The target is a DUF3795 domain-containing protein.

Target sequence: MSRISNNLVAPCGMNCGICQAYLRKENKCPGCFSGRKVNGEPIKCGRRLCKERKGDFCFECDKFPCDSIKRLDKRYREKYGMSEIENLEYIRDCGIEKFVKHEQKKWQSDKGTLCVQDKKYYK

Starting antibody Fv, with heavy and light chains each numbered sequentially: VH: EVQLVESGGGLVQPGGSLRLSCAASGFTEDSYPMHWVRQAPGKGLEWVARISFQSGRTRYADSVKGRFTISADTSKNTAYLQMNSLRAEDTAVYYCARIDPDNPATIGAFAYWGQGTLVTVSS VL: DIQMTQSPSSLSASVGDRVTITCRASQDIYLAGRNRLAWYQQKPGKAPKLLIYWADKLQSGVPSRFSGSGSGTDFTLTISSLQPEDFATYYCQQYYSNPLTFGQGTKVEIK

The two are predicted to dock like this:
Amino acid sequence: MSRISNNLVAPCGMNCGICQAYLRKENKCPGCFSGRKVNGEPIKCGRRLCKERKGDFCFECDKFPCDSIKRLDKRYREKYGMSEIENLEYIRDCGIEKFVKHEQKKWQSDKGTLCVQDKKYYK
Amino acid sequence: EVQLVESGGGLVQPGGSLRLSCAASGFTEDSYPMHWVRQAPGKGLEWVARISFQSGRTRYADSVKGRFTISADTSKNTAYLQMNSLRAEDTAVYYCARIDPDNPATIGAFAYWGQGTLVTVSS
Amino acid sequence: DIQMTQSPSSLSASVGDRVTITCRASQDIYLAGRNRLAWYQQKPGKAPKLLIYWADKLQSGVPSRFSGSGSGTDFTLTISSLQPEDFATYYCQQYYSNPLTFGQGTKVEIK
């Protein structure tokens, strides 16, 4: 079981360590900061590639919370009960290392990692 | 026990400078942002500035931008507000404030306040 | 900047009265499923005390006679039965975006 780490937290506040695309065995997403390509093409994501962001996370943008992050957040809240904006606020105010420890306690146990989309444990 | 203690207030002439301190104690981690909020005599509350101890990043109200500088000494868990080019309208009680670190739902709301330090700007 | 407007500016009430205070934001402050609105009580010479967060959630240690309601732009603080210790000034605050802003305050006085 891979421990959730700083590098699995995307600029948009997504914890990639609990994402089905990262946890699955086939056609695995490497996360936003790994640099791995899918089928030889760069991973395309408007929030990862955003030129207006002045640091590692969307809360470092003068326009935060912008329409792009609000649309992503709404989808995840409504479909999966998880908020990227709340994650970003936590990281901004409490720091990335405290956030990662909180996420490890929330999503990881002896059963493995709980996937946010399908609610199954992955080892 | 969490405590915030302000110091450094006093009487100063217009155009003068003053440095405020806010010493925090009882926090289990020193990564939380420190905010300054002021209250002119007989008036309401005005947010002034914040600093992230984790990243050093700052934000300022437009009314003080360019004149005030917030800084921190993380080894002392202390924030400072350097106030330059002071004006009569800067006369206020200055509070430091923080979120509840044990309740992230309160991020942006201030569960902890100091008792305030009075700054008087008068000829 | 989001302007926060409270009403009334002051009111006089008796012990036991039901008191309501309103707060209007200049734009919708609903974000990530939560109304980003807090209420504070401030007594003379004292720092503000947090009463309500998320518009309707009671901060730990706050008496249950305090409640918050509303959504979007219009919010209400209610004191169901006013007590002697409740005579104070009350402020709303948005934390939707920077700069954080407060209402101008509502003073609750004894009649």

All structures and effects of substitutions are computed predictions, not measurements.

## Trial 1: heavy Y32Q/Q54D/R57Q

In CDR-H1, heavy Y32 rests against target C94 and K98 and hydrogen-bonds to the latter. In CDR-H2, heavy Q54 contacts target G95, and heavy R57 forms a salt bridge with target E60. Relative to the starting design, the substitutions leave predicted association about the same, so it remains the parent, the best design so far.

Heavy Q32 only grazes target D93, but heavy D54 and Q57 hydrogen-bond to the target's I96 backbone and E60, respectively. These gains may offset the lost aromatic contact and salt bridge.

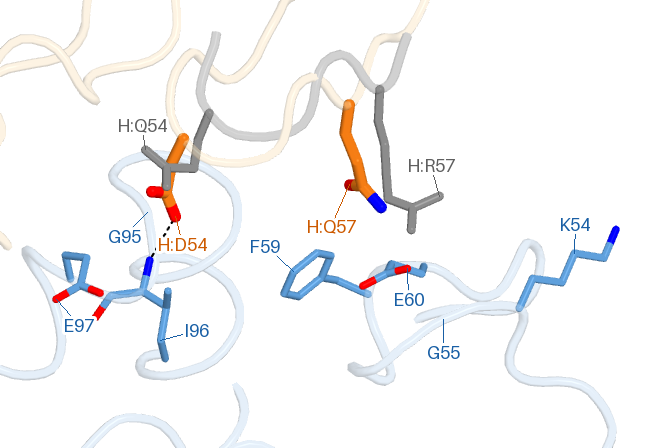
Heavy Q54D/R57Q near target E60, G95 and I96, with old side chains gray, new ones orange and target residues blue. Each close-up shows one of several predicted models, with close polar atoms joined by dashes; some don't hold up in repeat predictions, and the text doesn't count them.

## Trial 2: heavy S31D/R57D, light Y30S

Heavy S31 grazes target C94, heavy R57 pairs with target E60, and light Y30 in CDR-L1 has no stable contact. In predicted binding, the variant underperforms the parent and is dropped. It cannot be placed reliably on the target, but repulsion between heavy D57 and target E60 is a plausible contributor.

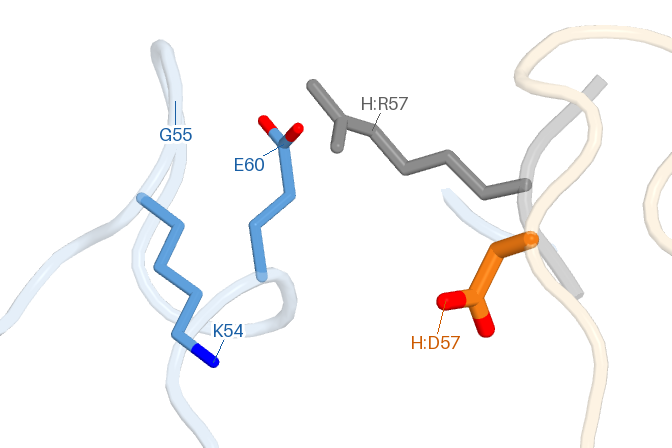
Heavy R57D with target K54, G55 and E60.

## Trial 3: heavy R57N/A105P

The substitutions replace heavy R57, the partner of target E60, and heavy A105, a CDR-H3 residue without a stable contact. This variant is predicted to bind more strongly and becomes the parent.

Heavy P105 lies against target E89 and Y90, while heavy P104 and I107 lose contacts and heavy N57 only brushes target E60. Proline may stiffen the loop against the target helix, although its effect is not isolated here.

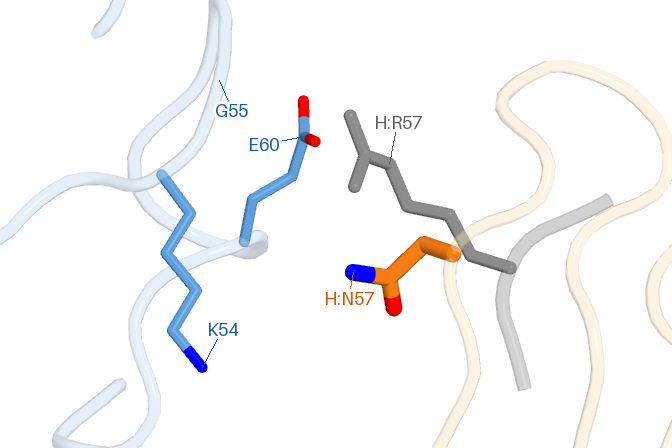
Heavy R57N with target K54, G55 and E60.

## Trial 4: heavy P105E, light L31I

Heavy P105 contacts target E89 and Y90, and light L31 in CDR-L1 sits among target P65, K70 and I85. Relative to the parent, the pair greatly weakens predicted association and is dropped. No reliable pose emerges. The new glutamate may repel target E89, and beta-branched isoleucine may fit the leucine's site poorly.

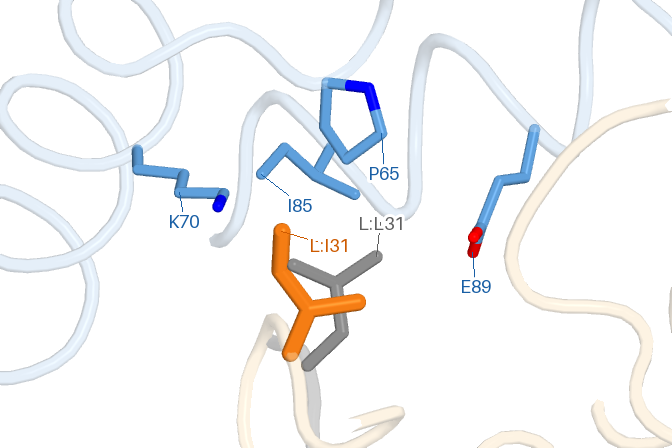
Light L31I with target P65, K70, I85 and E89.

## Trial 5: light A32G/R34G

In CDR-L1, light A32 touches target I85 and light R34 forms a salt bridge with target E86. The variant's predicted binding falls far below that of the parent, which is kept. Its placement is uncertain, but glycines remove both the methyl group and the positive charge, and probably loosen the loop.

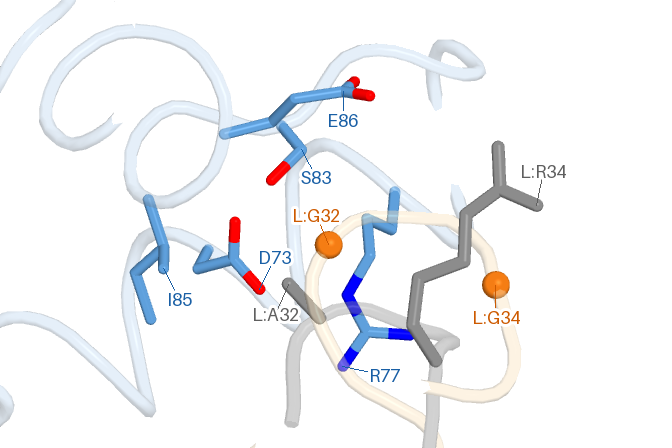
Light A32G/R34G with target R77, I85 and E86.

## Trial 6: heavy I99L

Heavy I99 in CDR-H3 rests against target D93. The variant is predicted to bind about as strongly as the parent and is not carried forward. Leucine keeps the same contact, suggesting that an aliphatic side chain of this size fits with either branching pattern.

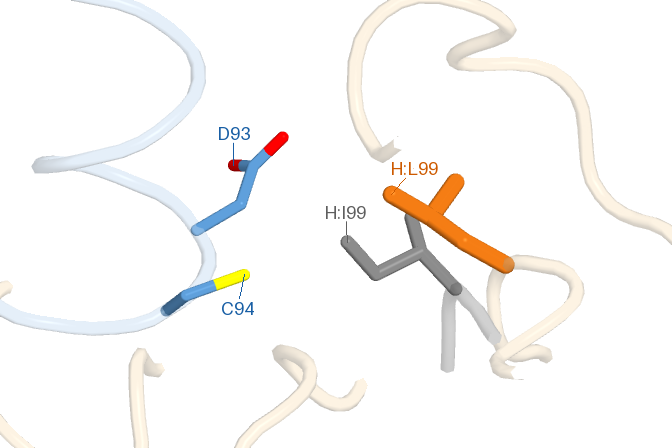
Heavy I99L with target D93 and C94.

## Trial 7: heavy P105G

Heavy P105 lies against target E89 and Y90. Relative to the parent, glycine weakens predicted association, so proline stays. Heavy G105 has no stable contact, and heavy I107 instead meets target E89, Y90 and D93. This single substitution supports a contribution from proline, probably through its ring packing, its rigidity or both.

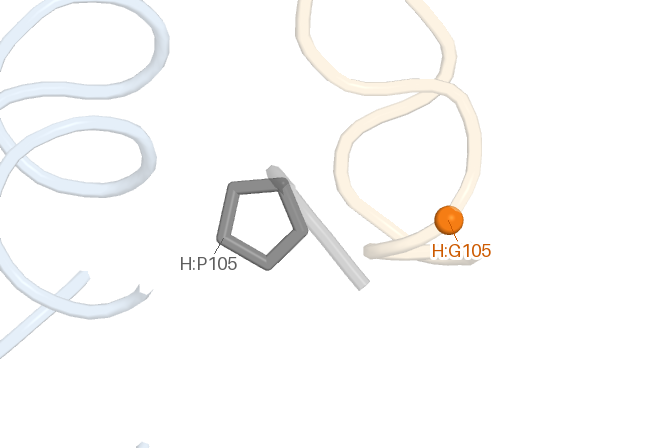
Heavy P105G, with the parent superposed on the new pose and no target residue near enough to draw.

## Trial 8: heavy P101T

Heavy P101 in CDR-H3 only brushes target K98. In predicted binding, the variant outperforms the parent and replaces it.

Heavy T101 contacts target C94, heavy P104 meets target Y90 and H102, and heavy S52 hydrogen-bonds to the backbone of target R92. Releasing this proline's constraint may let the loop settle more closely, so the value of rigidity appears to vary even within one loop.

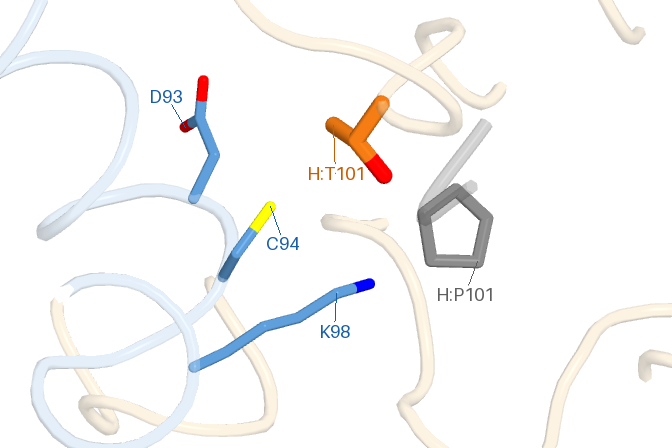
Heavy P101T with target D93, C94 and K98.

## Trial 9: heavy S55P, light A32D/Y96L

Heavy S55 in CDR-H2 grazes target R92, and light A32 touches target I85. Light Y96 in CDR-L3 rests on target P65 and hydrogen-bonds to target K70. This variant is predicted to bind more weakly than the parent and is dropped.

Light D32 gains a salt bridge to target R77 and a hydrogen bond to target S83, but lies near the target's acidic D73 and E86. Light L96 only skims target P65, and heavy P55 has no stable contact. Repulsion and the lost tyrosine interactions may outweigh the gains.

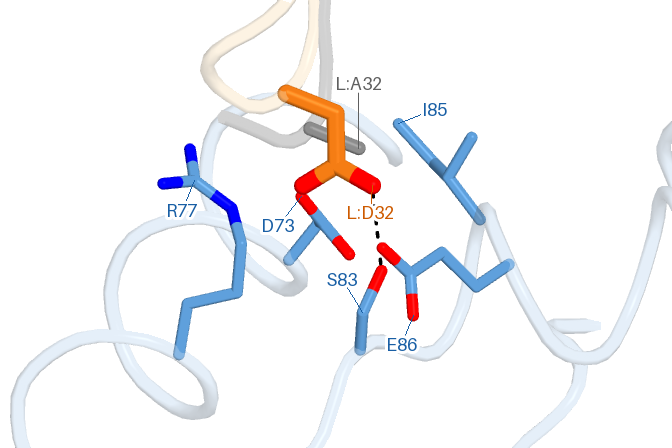
Light A32D with target D73, R77, S83, I85 and E86.

## Trial 10: heavy R59I/I99W

Heavy R59 in CDR-H2 hydrogen-bonds to the backbone of target F59 and E60, and heavy I99 contacts target D93. Relative to the parent, the pair greatly weakens predicted association and is dropped.

Neither new residue holds a contact, and heavy S52, T101 and P104 lose interactions too. The isoleucine side chain cannot donate hydrogen bonds, and tryptophan may be too bulky where isoleucine and leucine fit.

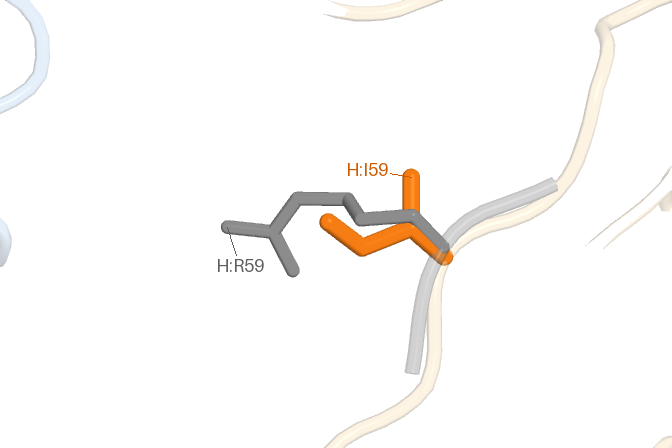
Heavy R59I, with the parent superposed on the new pose and no target residue near enough to draw.

## Trial 11: heavy P33A

Heavy P33 in CDR-H1 sits against target D93. The variant's predicted binding underperforms that of the parent, which is kept. Alanine only grazes target D93, and heavy P104 loses target Y90 and H102. Reduced packing may outweigh the gains elsewhere, which include a salt bridge from heavy D102 to target K98.

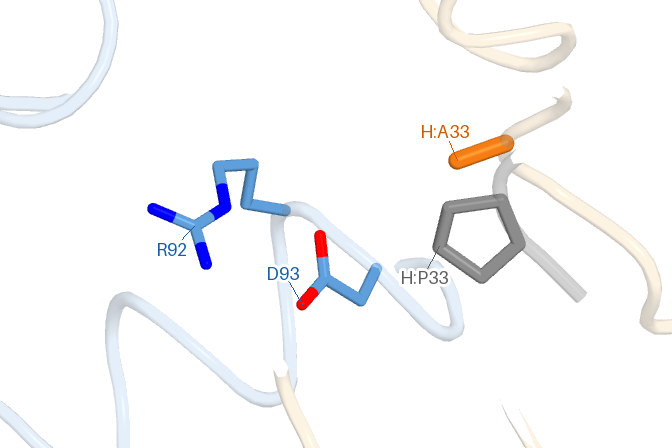
Heavy P33A with target R92 and D93.

## Trial 12: heavy S31D/P33A, light R34K

Heavy S31 brushes target D93, heavy P33 rests against it, and light R34 pairs with target E86. This variant is predicted to bind more strongly and becomes the parent.

Heavy A33 forms a backbone-to-backbone hydrogen bond with target D93, possibly using the amide hydrogen that proline lacks. Heavy D31 skims target C94, G95 and I96, light K34 keeps the salt bridge, and heavy N57 gains a hydrogen bond to target E60. Since heavy P33A alone is unfavorable, its effect appears to depend on the accompanying substitutions, or to be outweighed by them.

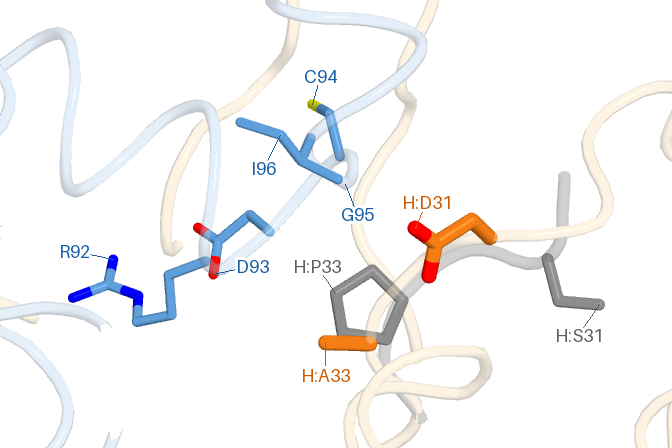
Heavy S31D/P33A with target R92 through I96, the parent superposed on the new pose.

## Trial 13: heavy I99V/T101D

Heavy I99 contacts target D93, while heavy T101 touches target C94 and hydrogen-bonds to target K98. Relative to the parent, the pair weakens predicted association and is dropped. Neither replacement keeps a stable contact. Valine may be too short, and aspartate, which lacks threonine's methyl group, forms no salt bridge with target K98 despite its complementary charge.

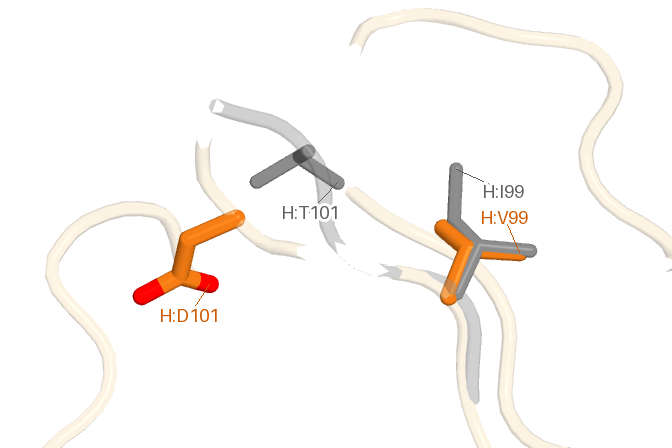
Heavy I99V/T101D, with the parent superposed on the new pose and no target residue near enough to draw.

## Trial 14: heavy D31L/D102Q

Heavy D31 lightly touches target C94, G95 and I96, and heavy D102 in CDR-H3 grazes target K98. The variant's predicted binding roughly parallels that of the parent, which is kept.

Neither new residue engages the target steadily, suggesting that both positions are peripheral. New contacts from heavy Y32 and Q54 may balance the loss of the heavy A33 backbone hydrogen bond.

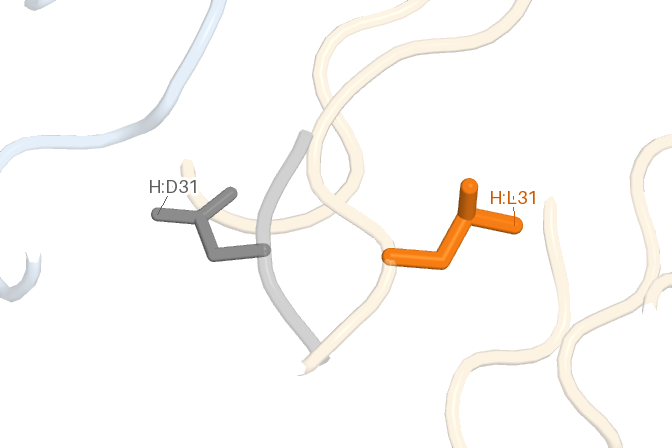
Heavy D31L, with the parent superposed on the new pose and no target residue near enough to draw.

## Trial 15: heavy R50L/N57S/G108A

Heavy R50 in CDR-H2 lies against target R92 despite their like charges. Heavy N57 hydrogen-bonds to target E60, as the backbone of heavy G108 in CDR-H3 does to target D93. This variant is predicted to bind far more weakly than the parent and is dropped.

All three positions disengage, and heavy A33 and R59 also lose polar contacts. Any relief of charge repulsion is apparently outweighed, although the loss cannot be assigned to one substitution.

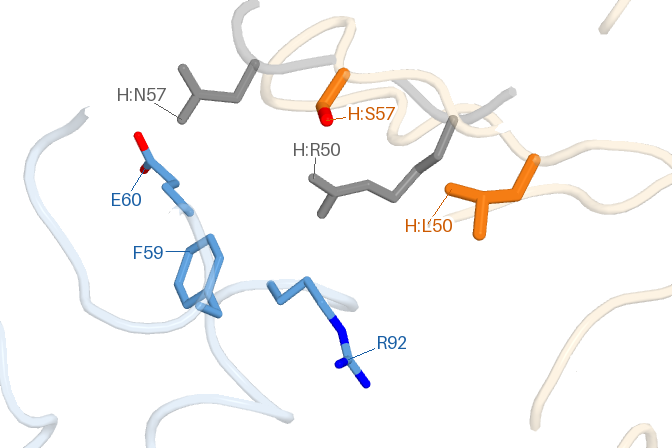
Heavy R50L/N57S with target F59, E60 and R92.

## Trial 16: heavy S52Q, light P99D

Heavy S52 in CDR-H2 grazes target R92, and light P99 in CDR-L3 has no stable contact. Relative to the parent, the pair strengthens predicted association and is carried forward.

Heavy Q52 skims target I91 through G95, while light D99 remains unengaged. Heavy A33 and P104 gain packing as heavy R59, P105 and I107 lose contacts. These shifts do not clearly explain the improvement.

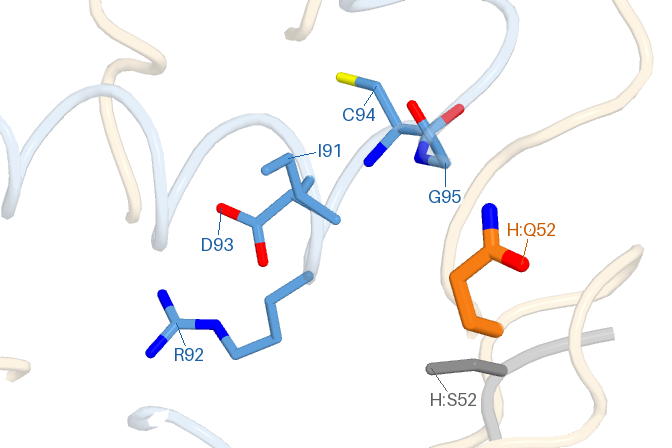
Heavy S52Q with target I91 through G95.

## Final design

The best design comes from trial 16 and carries heavy S31D/P33A/S52Q/R57N/P101T/A105P and light R34K/P99D. Its predicted binding is far stronger than that of the starting design, and its interface is modelled with confidence.

Final sequence: VH: EVQLVESGGGLVQPGGSLRLSCAASGFTEDDYAMHWVRQAPGKGLEWVARIQFQSGNTRYADSVKGRFTISADTSKNTAYLQMNSLRAEDTAVYYCARIDTDNPPTIGAFAYWGQGTLVTVSS VL: DIQMTQSPSSLSASVGDRVTITCRASQDIYLAGKNRLAWYQQKPGKAPKLLIYWADKLQSGVPSRFSGSGSGTDFTLTISSLQPEDFATYYCQQYYSNDLTFGQGTKVEIK

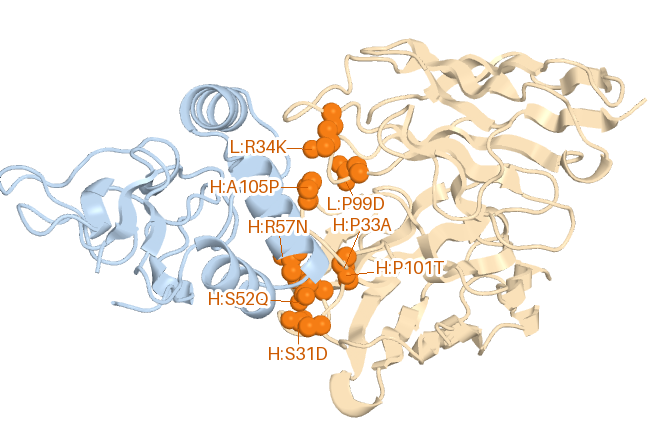
The final complex, with the target pale blue, the binder pale orange and side chains that differ from the start as orange spheres.

## What the predictions favor

Along the target surface from E86 to H102, the predictions favor compact CDR-H3 residues: threonine at heavy 101, proline at heavy 105, and isoleucine or leucine at heavy 99. Heavy P104 and T106 cover target Y90, while heavy T106 and the heavy A33 backbone hydrogen-bond to target D93.

Acidic target residues favor cationic or hydrogen-bonding partners: lysine or arginine at light 34 for E86, light R36 for E89, heavy R59 for D62, and heavy N57 for E60. The target patch of P65, K70 and I85 suits light L31, a small nonpolar residue at light 32, and the ring and hydroxyl of light Y96.

The predictions disfavor glycine at heavy 105 and heavy P33A on its own. Combined substitutions argue, less specifically, against acidic residues at heavy 57, 101 and 105 or light 32, glycines in CDR-L1, tryptophan at heavy 99, and aliphatic replacements for heavy R50 or R59.